The target was a gamma-glutamylcyclotransferase family protein from Comamonadaceae.

Target sequence: MTLLFVYGSLKEGYPNAHVNRGRRLPGEYRTAMPYPMHLVESVLPCLFLAPGKGLPVKGQLFEVDDAALAAMDALERIGEPGGYQRVAIDVVPLDAPERPVQAFVYVQDPALLEREGPHPGPIDEYTPEHAKALRW

Starting binder sequence: MTREERERYYKRILRIMKRIAAGYAIAFLLDNFDLSGEEITIIARGIMKGLDEIFDEALKELMS

This is the structural model for those sequences.
């Protein structure tokens, strides 16, 4: 079993929740350090591997087995050019920030922000209002 | 729209649709078969590659 922090479309109640077969741990979490999160091309929430920049990012924590992780890795194109990386970071419960937990998270290379935009951000939370941009 | 603007617009649509289609196909895989993480990785990567190829061809037709 592996801990995975999700901040975007894989969150419970969000567009790709159906791919996330993890068990959600109770409560809300945030990244312990700031990271930049932007809506790439105004639609796609991406967390960028630049610790100390941006904002602490709110998300959810899941316990995942090998099958659940393989499914999400494939959707996030792990190991492909332009795909996400899965890295370990510290996250904290919003109601107990003195209790850090190490979890994996999907991140993009900050160089992506230099590509033609717009990339609104940094933001601290991917919200239902942001997710509506995927619906026409 | 210019040709360049139209191509960017279609690429955005196809990227969104690829991710939606892939998600539902992978979810069906998880719901209906008892597979290892390695087997899921192989099949799901195949799904992603197939969608890339199909949508690259669709873009060519949209731009023709």
């Amino acid at each position: 079993m592996t801990l995975l922090f999700v901040y975007g479309s894989l969150k419970e109640g969000y567009p790709n929740a159906h791919v996330n077969r993890g068990r959600r741990l109770p409560g809300e979490y945030r990244t312990a350090m700031p990271y930049p999160m932007h809506l790439v091309e105004s639609v796609l929430p991406c967390l960028f591997l630049a610790p100390g920049k941006g904002l602490p990012v709110k998300g959810q924590l899941f316990e995942v087995d090998d099958a659940a992780l393989a499914a999400m890795d494939a959707l996030e194109r792990i190991g492909e050019p332009g795909g996400y990386q899965r890295v370990a970071i510290d996250v904290v419960p919003l109601d107990a920030p003195e209790r850090p937990v190490q979890a994996f998270v999907y991140v993009q290379d900050p160089a992506l922000l230099e590509r033609e935009g717009p990339h609104p951000g940094p933001i601290d939370e991917y919200t239902p209002e942001h997710a509506k941009a995927l619906r026409w | 729209m210019t040709r360049e603007e139209r191509e960017r617009y279609y690429k955005r649509i196809l990227r969104i649709m690829k991710r939606i289609a892939a998600g539902y196909a992978i979810a069906f895989l998880l719901d209906n078969f008892d597979l290892s993480g390695e087997e899921i990785t192989i099949i799901a990567r195949g799904i992603m590659k197939g969608l890339d190829e199909i949508f690259d061809e669709a873009l060519k037709e949209l731009m023709s």

Every structure and binding outcome described here was computed, and none was measured experimentally.

The first mutant, A44L, left predicted binding about the same as that of the starting design. Alanine at this spot in the binder's second helix only grazed target A74, whereas leucine packed against it, and binder I26 reached target L75. However, binder Y24 and I40 lost contact with target H18 and A71, respectively, and binder R45 lost its hydrogen bond to the backbone of target I78. Gains and losses may have cancelled. The starting design remained the template, meaning the best design so far, on which the next mutation was made.

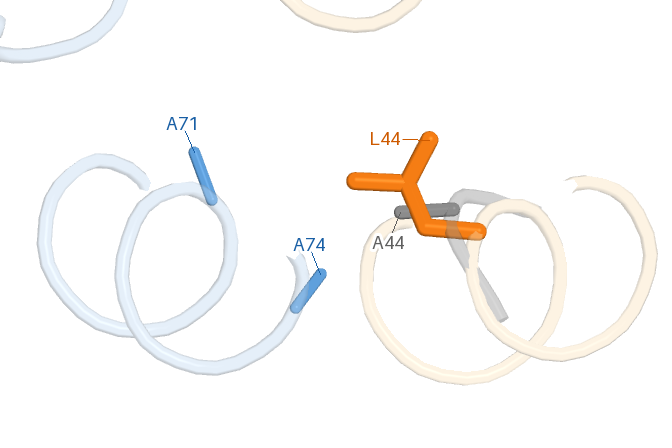
A44L is shown with the old side chain in gray, the new one in orange, and target A71 and A74 in blue. Here and below, any dashes link polar atoms that lie close in one sampled model; a bond that most other predictions lack is treated as absent in the text.

I40N was a far poorer predicted binder than the template. In the second helix, isoleucine had rested against target A67, A70 and A71, while asparagine merely brushed A67. These helical alanines present methyl groups, so a polar amide probably lost nonpolar packing without finding a hydrogen-bond partner. New contacts from binder Y9 to target W136 and binder Y24 to target H18 did not compensate, and the mutation was dropped.

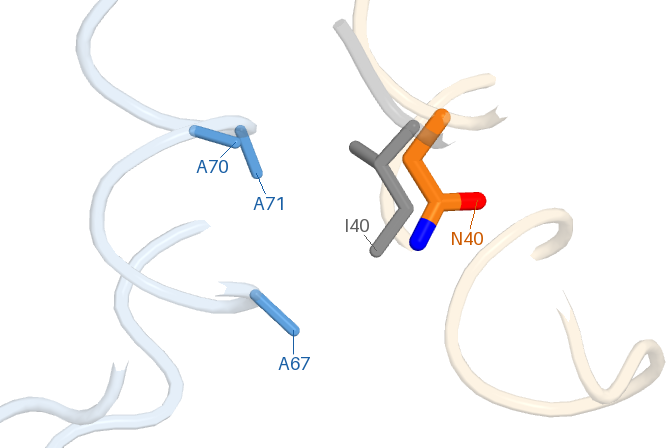
I40N is shown with target A67, A70 and A71.

R12K, in the first helix, made no appreciable difference to predicted binding. Arginine had lain at the edge of contact with target E41 and V43, and lysine settled against V43. The exchange preserved both the positive charge and a long, flexible chain, which may explain its neutrality. The template kept arginine.

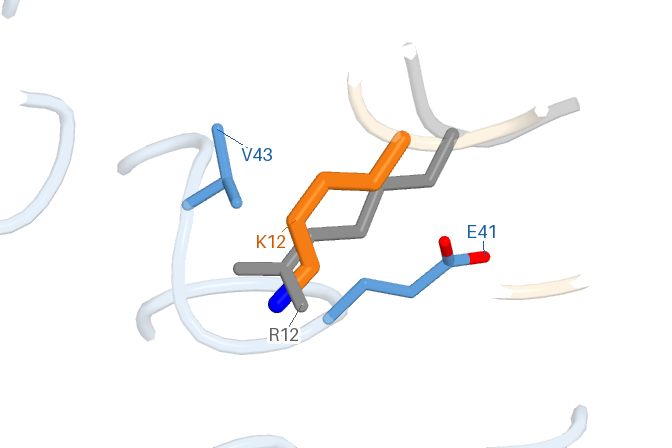
R12K is shown with target E41 and V43.

R19E was predicted to impair binding and was not kept. From the first helix, arginine had made a hydrogen bond to target S9 and a salt bridge with target E76. Glutamate made neither and lay against target L44, while binder I26 gained contact with target L75. Losing the polar bonds, and bringing a negative charge toward E76, likely outweighed the added packing.

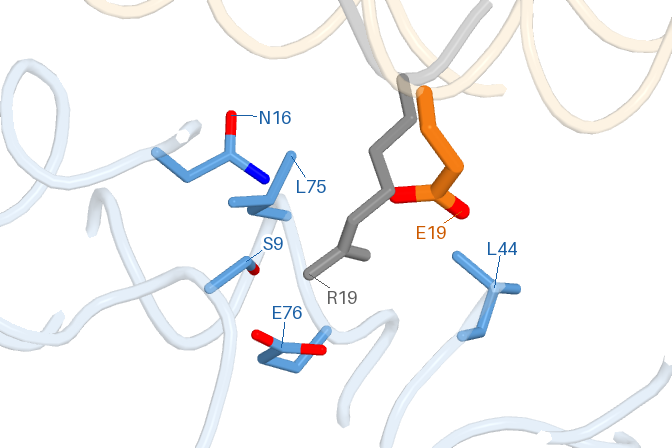
R19E is shown with target S9, N16, L44, L75 and E76.

A27Y was expected to hurt binding, so the template stood. This first-helix alanine had touched target H18 and formed a backbone hydrogen bond with target R21. Tyrosine retained the H18 contact but not the bond, and binder I26 picked up target L75. The large, rigid ring may have been hard to accommodate where the helix ran close to the target.

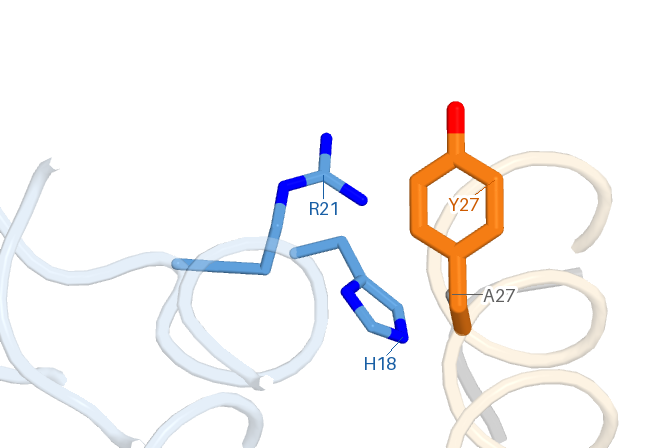
A27Y is shown with target H18 and R21.

M48N was a better predicted binder and became the template. Methionine in the second helix had simply leaned on target R77. Asparagine kept that contact while hydrogen-bonding to R77 and to the backbone of target A74, suggesting that a short amide suited these polar groups better than a greasy chain. Elsewhere, binder I26 gained packing with target A74 and L75, while binder A27 lost its contact with target H18 and its backbone bond with target R21.

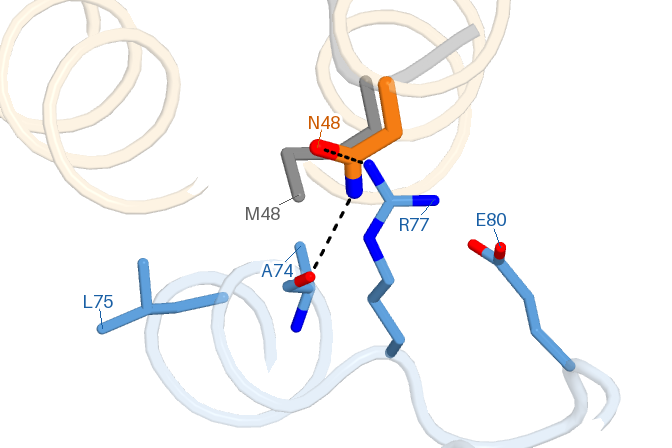
M48N is shown with target A74, L75, R77 and E80.

I13E was predicted to improve binding and was carried forward alongside M48N. Neither isoleucine nor glutamate at this first-helix position held a stable contact with the target, although binder A27 regained its packing against target H18. The contacts did not readily explain the gain. A charged side chain may simply have suited an exposed position better than a hydrophobic one.

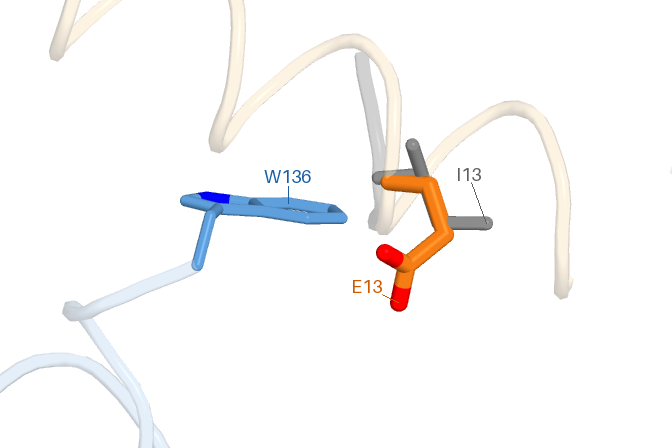
I13E is shown with target W136.

With I16L, predicted binding stayed level with that of the M48N/I13E template, which was retained. Both isomers packed from the first helix onto target V43. That nonpolar contact appeared indifferent to where the side chain branched.

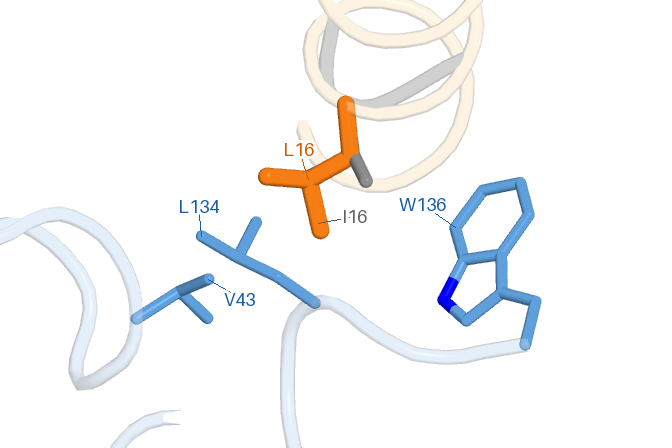
I16L is shown with target V43, L134 and W136.

R19Y was expected neither to help nor to hurt. Tyrosine gave up arginine's salt bridge with target E76, but hydrogen-bonded to both S9 and E76 and packed against target L44, L75, E76 and L134. Neighboring binder I20 also gained contact with target L134 and R135. Set beside R19E, this suggested that a positive charge was dispensable if the side chain could still donate a hydrogen bond and pack well. Arginine stayed in the template.

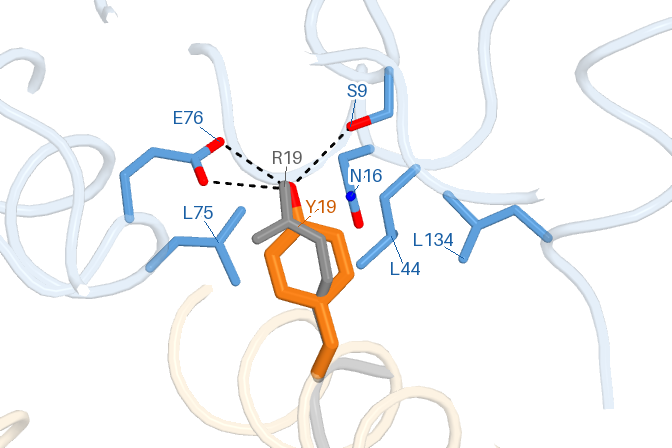
R19Y is shown with target S9, N16, L44, L75, E76 and L134.

G37L gave a poorer predicted binder and was set aside. Glycine, early in the second helix, had only skimmed target D66, A67 and A70, whereas leucine pressed against D66 and A70. Binder I20 gained contact with target R135, and binder R19 lost its packing on target L75. The added bulk may have disturbed how the binder sat, or placed a nonpolar group unfavorably beside the aspartate.

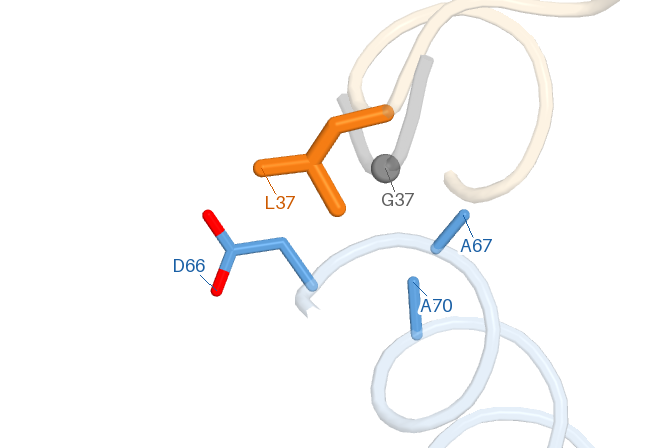
G37L is shown with target D66, A67 and A70.

Predicted binding was essentially unchanged by A27Q, and the template kept alanine. Glutamine lay against target H18 as alanine had, though binder I20 lost contact with target W136. A flexible chain may have fitted here more easily than the tyrosine ring, but the comparison was imperfect because A27Y had been made on a different template.

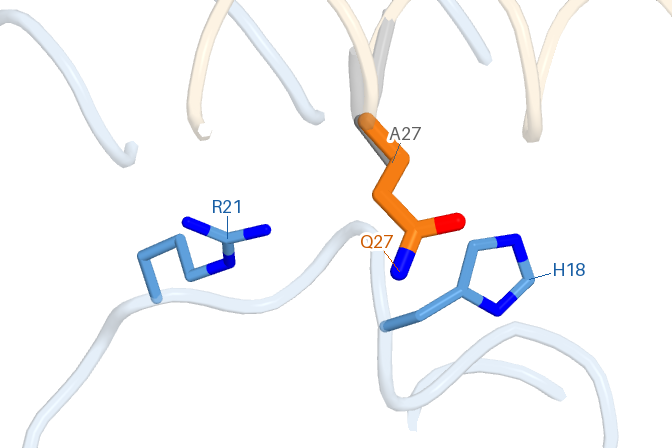
A27Q is shown with target H18 and R21.

R12K, this time on the M48N/I13E template, was predicted to be neutral and was not adopted. In this background arginine hydrogen-bonded to the backbone of target E41. Lysine preserved the bond and added packing against the same residue, so either basic side chain seemed able to serve as the donor.

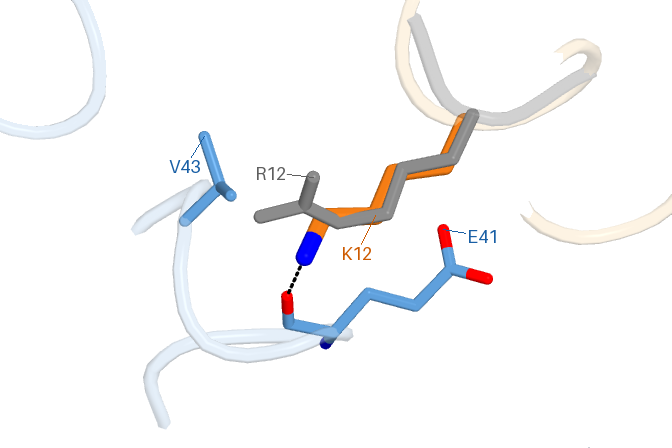
R12K is shown with target E41 and V43.

I20N was about as good a predicted binder as the template and did not replace it. In the first helix, isoleucine had packed against target W136, while asparagine made only glancing contact with target L134 and W136. Meanwhile, binder E13 formed a salt bridge with target R135 and binder I16 reached L134. These gains may have offset the lost packing on the tryptophan.

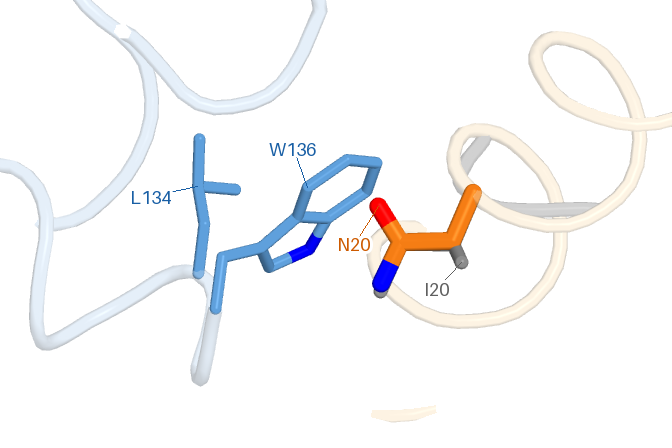
I20N is shown with target L134 and W136.

L30W was predicted to impair binding severely and was discarded. Leucine, late in the first helix, had sat against target R21 and A71. Tryptophan kept those partners and extended to target A67 and A68, but binder I26 came away from target A74 and L75, and binder A27 from target H18. The bulky indole probably propped the helix away from the surface, enlarging its own footprint at its neighbors' expense.

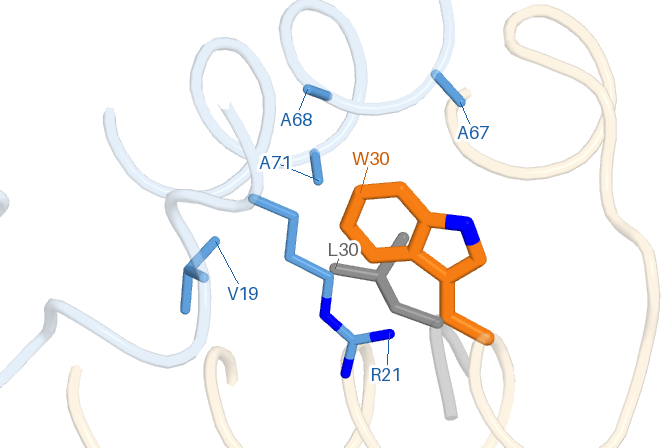
L30W is shown with target V19, R21, A67, A68 and A71.

I40V had little effect on predicted binding, and isoleucine was retained. The shorter valine no longer packed on target A67 but still covered A70 and A71. Together with I40N, this implied that a nonpolar side chain on the alanine patch mattered more than the full reach of isoleucine.

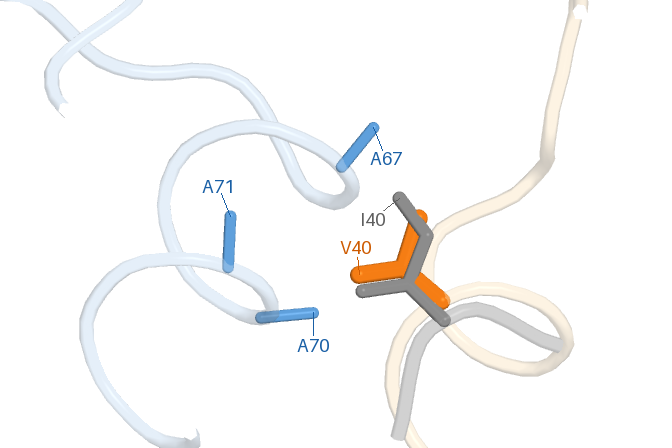
I40V is shown with target A67, A70 and A71.

E39Q was expected to bind much like the template, which stayed in place. Neither residue at this second-helix position engaged the target consistently, so the charge there probably mattered little. A salt bridge appeared between binder E13 and target R135 without evident benefit.

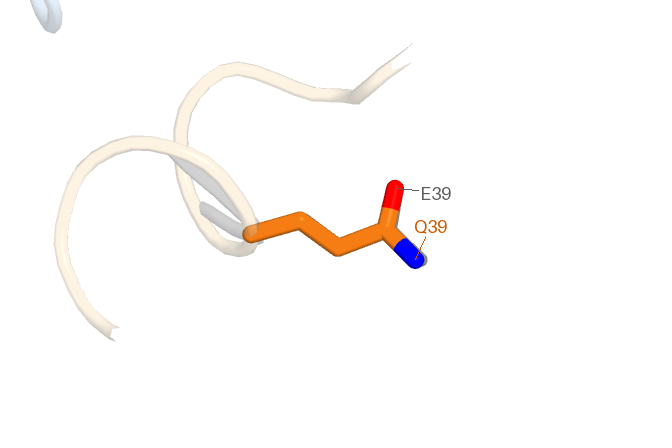
E39Q is shown with no target residue near enough to draw.

R15D was predicted to leave binding roughly unchanged and was not carried forward. Arginine in the first helix had formed a salt bridge with target E41, while aspartate only brushed target L44. Binder R19 and I20 lost packing on target L75 and W136, respectively. In return, binder R12 met target V43, binder I16 met target L134, and binder E13 paired with target R135. Either this rearrangement compensated for the charge reversal, or the E41 salt bridge had contributed little.

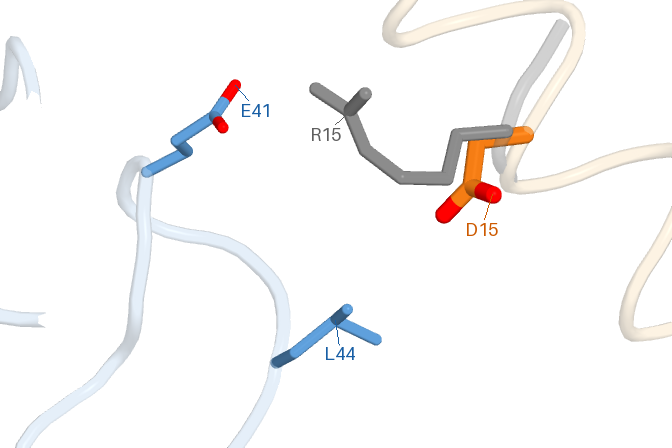
R15D is shown with target E41 and L44.

The best design overall was M48N/I13E, a far better predicted binder than the starting design, with a confidently modelled interface.

Final binder sequence: MTREERERYYKRELRIMKRIAAGYAIAFLLDNFDLSGEEITIIARGINKGLDEIFDEALKELMS

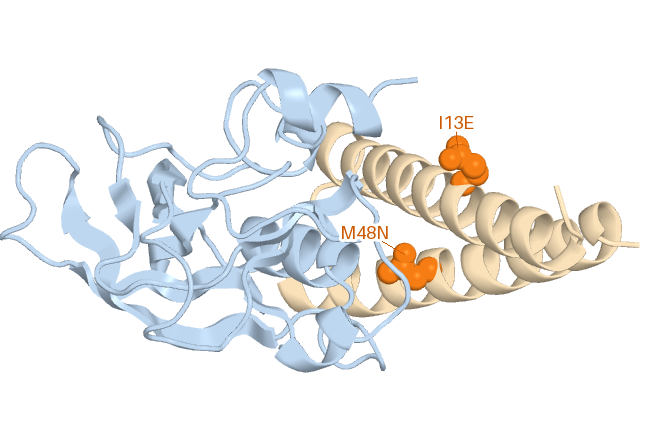
The whole final complex is shown with the target in pale blue, the binder in pale orange, and the mutated binder side chains E13 and N48 as orange spheres.

The predictions favored a binder that covered the target's alanine-rich surface, from A67 to L75, with medium-sized nonpolar side chains, supplied here by binder I26, L30 and I40. Valine also served at position 40. Beside that patch, they favored a short amide at binder position 48, bonding to target R77 and the A74 backbone. Binder position 19 did best with a long hydrogen-bond donor, arginine or tyrosine, reaching target S9 and E76. Glutamate was preferred to isoleucine at binder position 13, despite having no stable target contact in the final model.

Binder positions 12, 15, 16, 20, 39 and 44 tolerated the substitutions tried, and position 27 accepted glutamine. Salt bridges from binder R8, D31 and D52 to target E116, R21 and R77, respectively, persisted in the final model, but their value was untested. The predictions argued most strongly against asparagine at binder position 40 and tryptophan at 30, and also against glutamate at 19, tyrosine at 27 and leucine at 37. Where the binder already lay close to this target, added bulk brought no predicted gain, even when it touched more of the surface.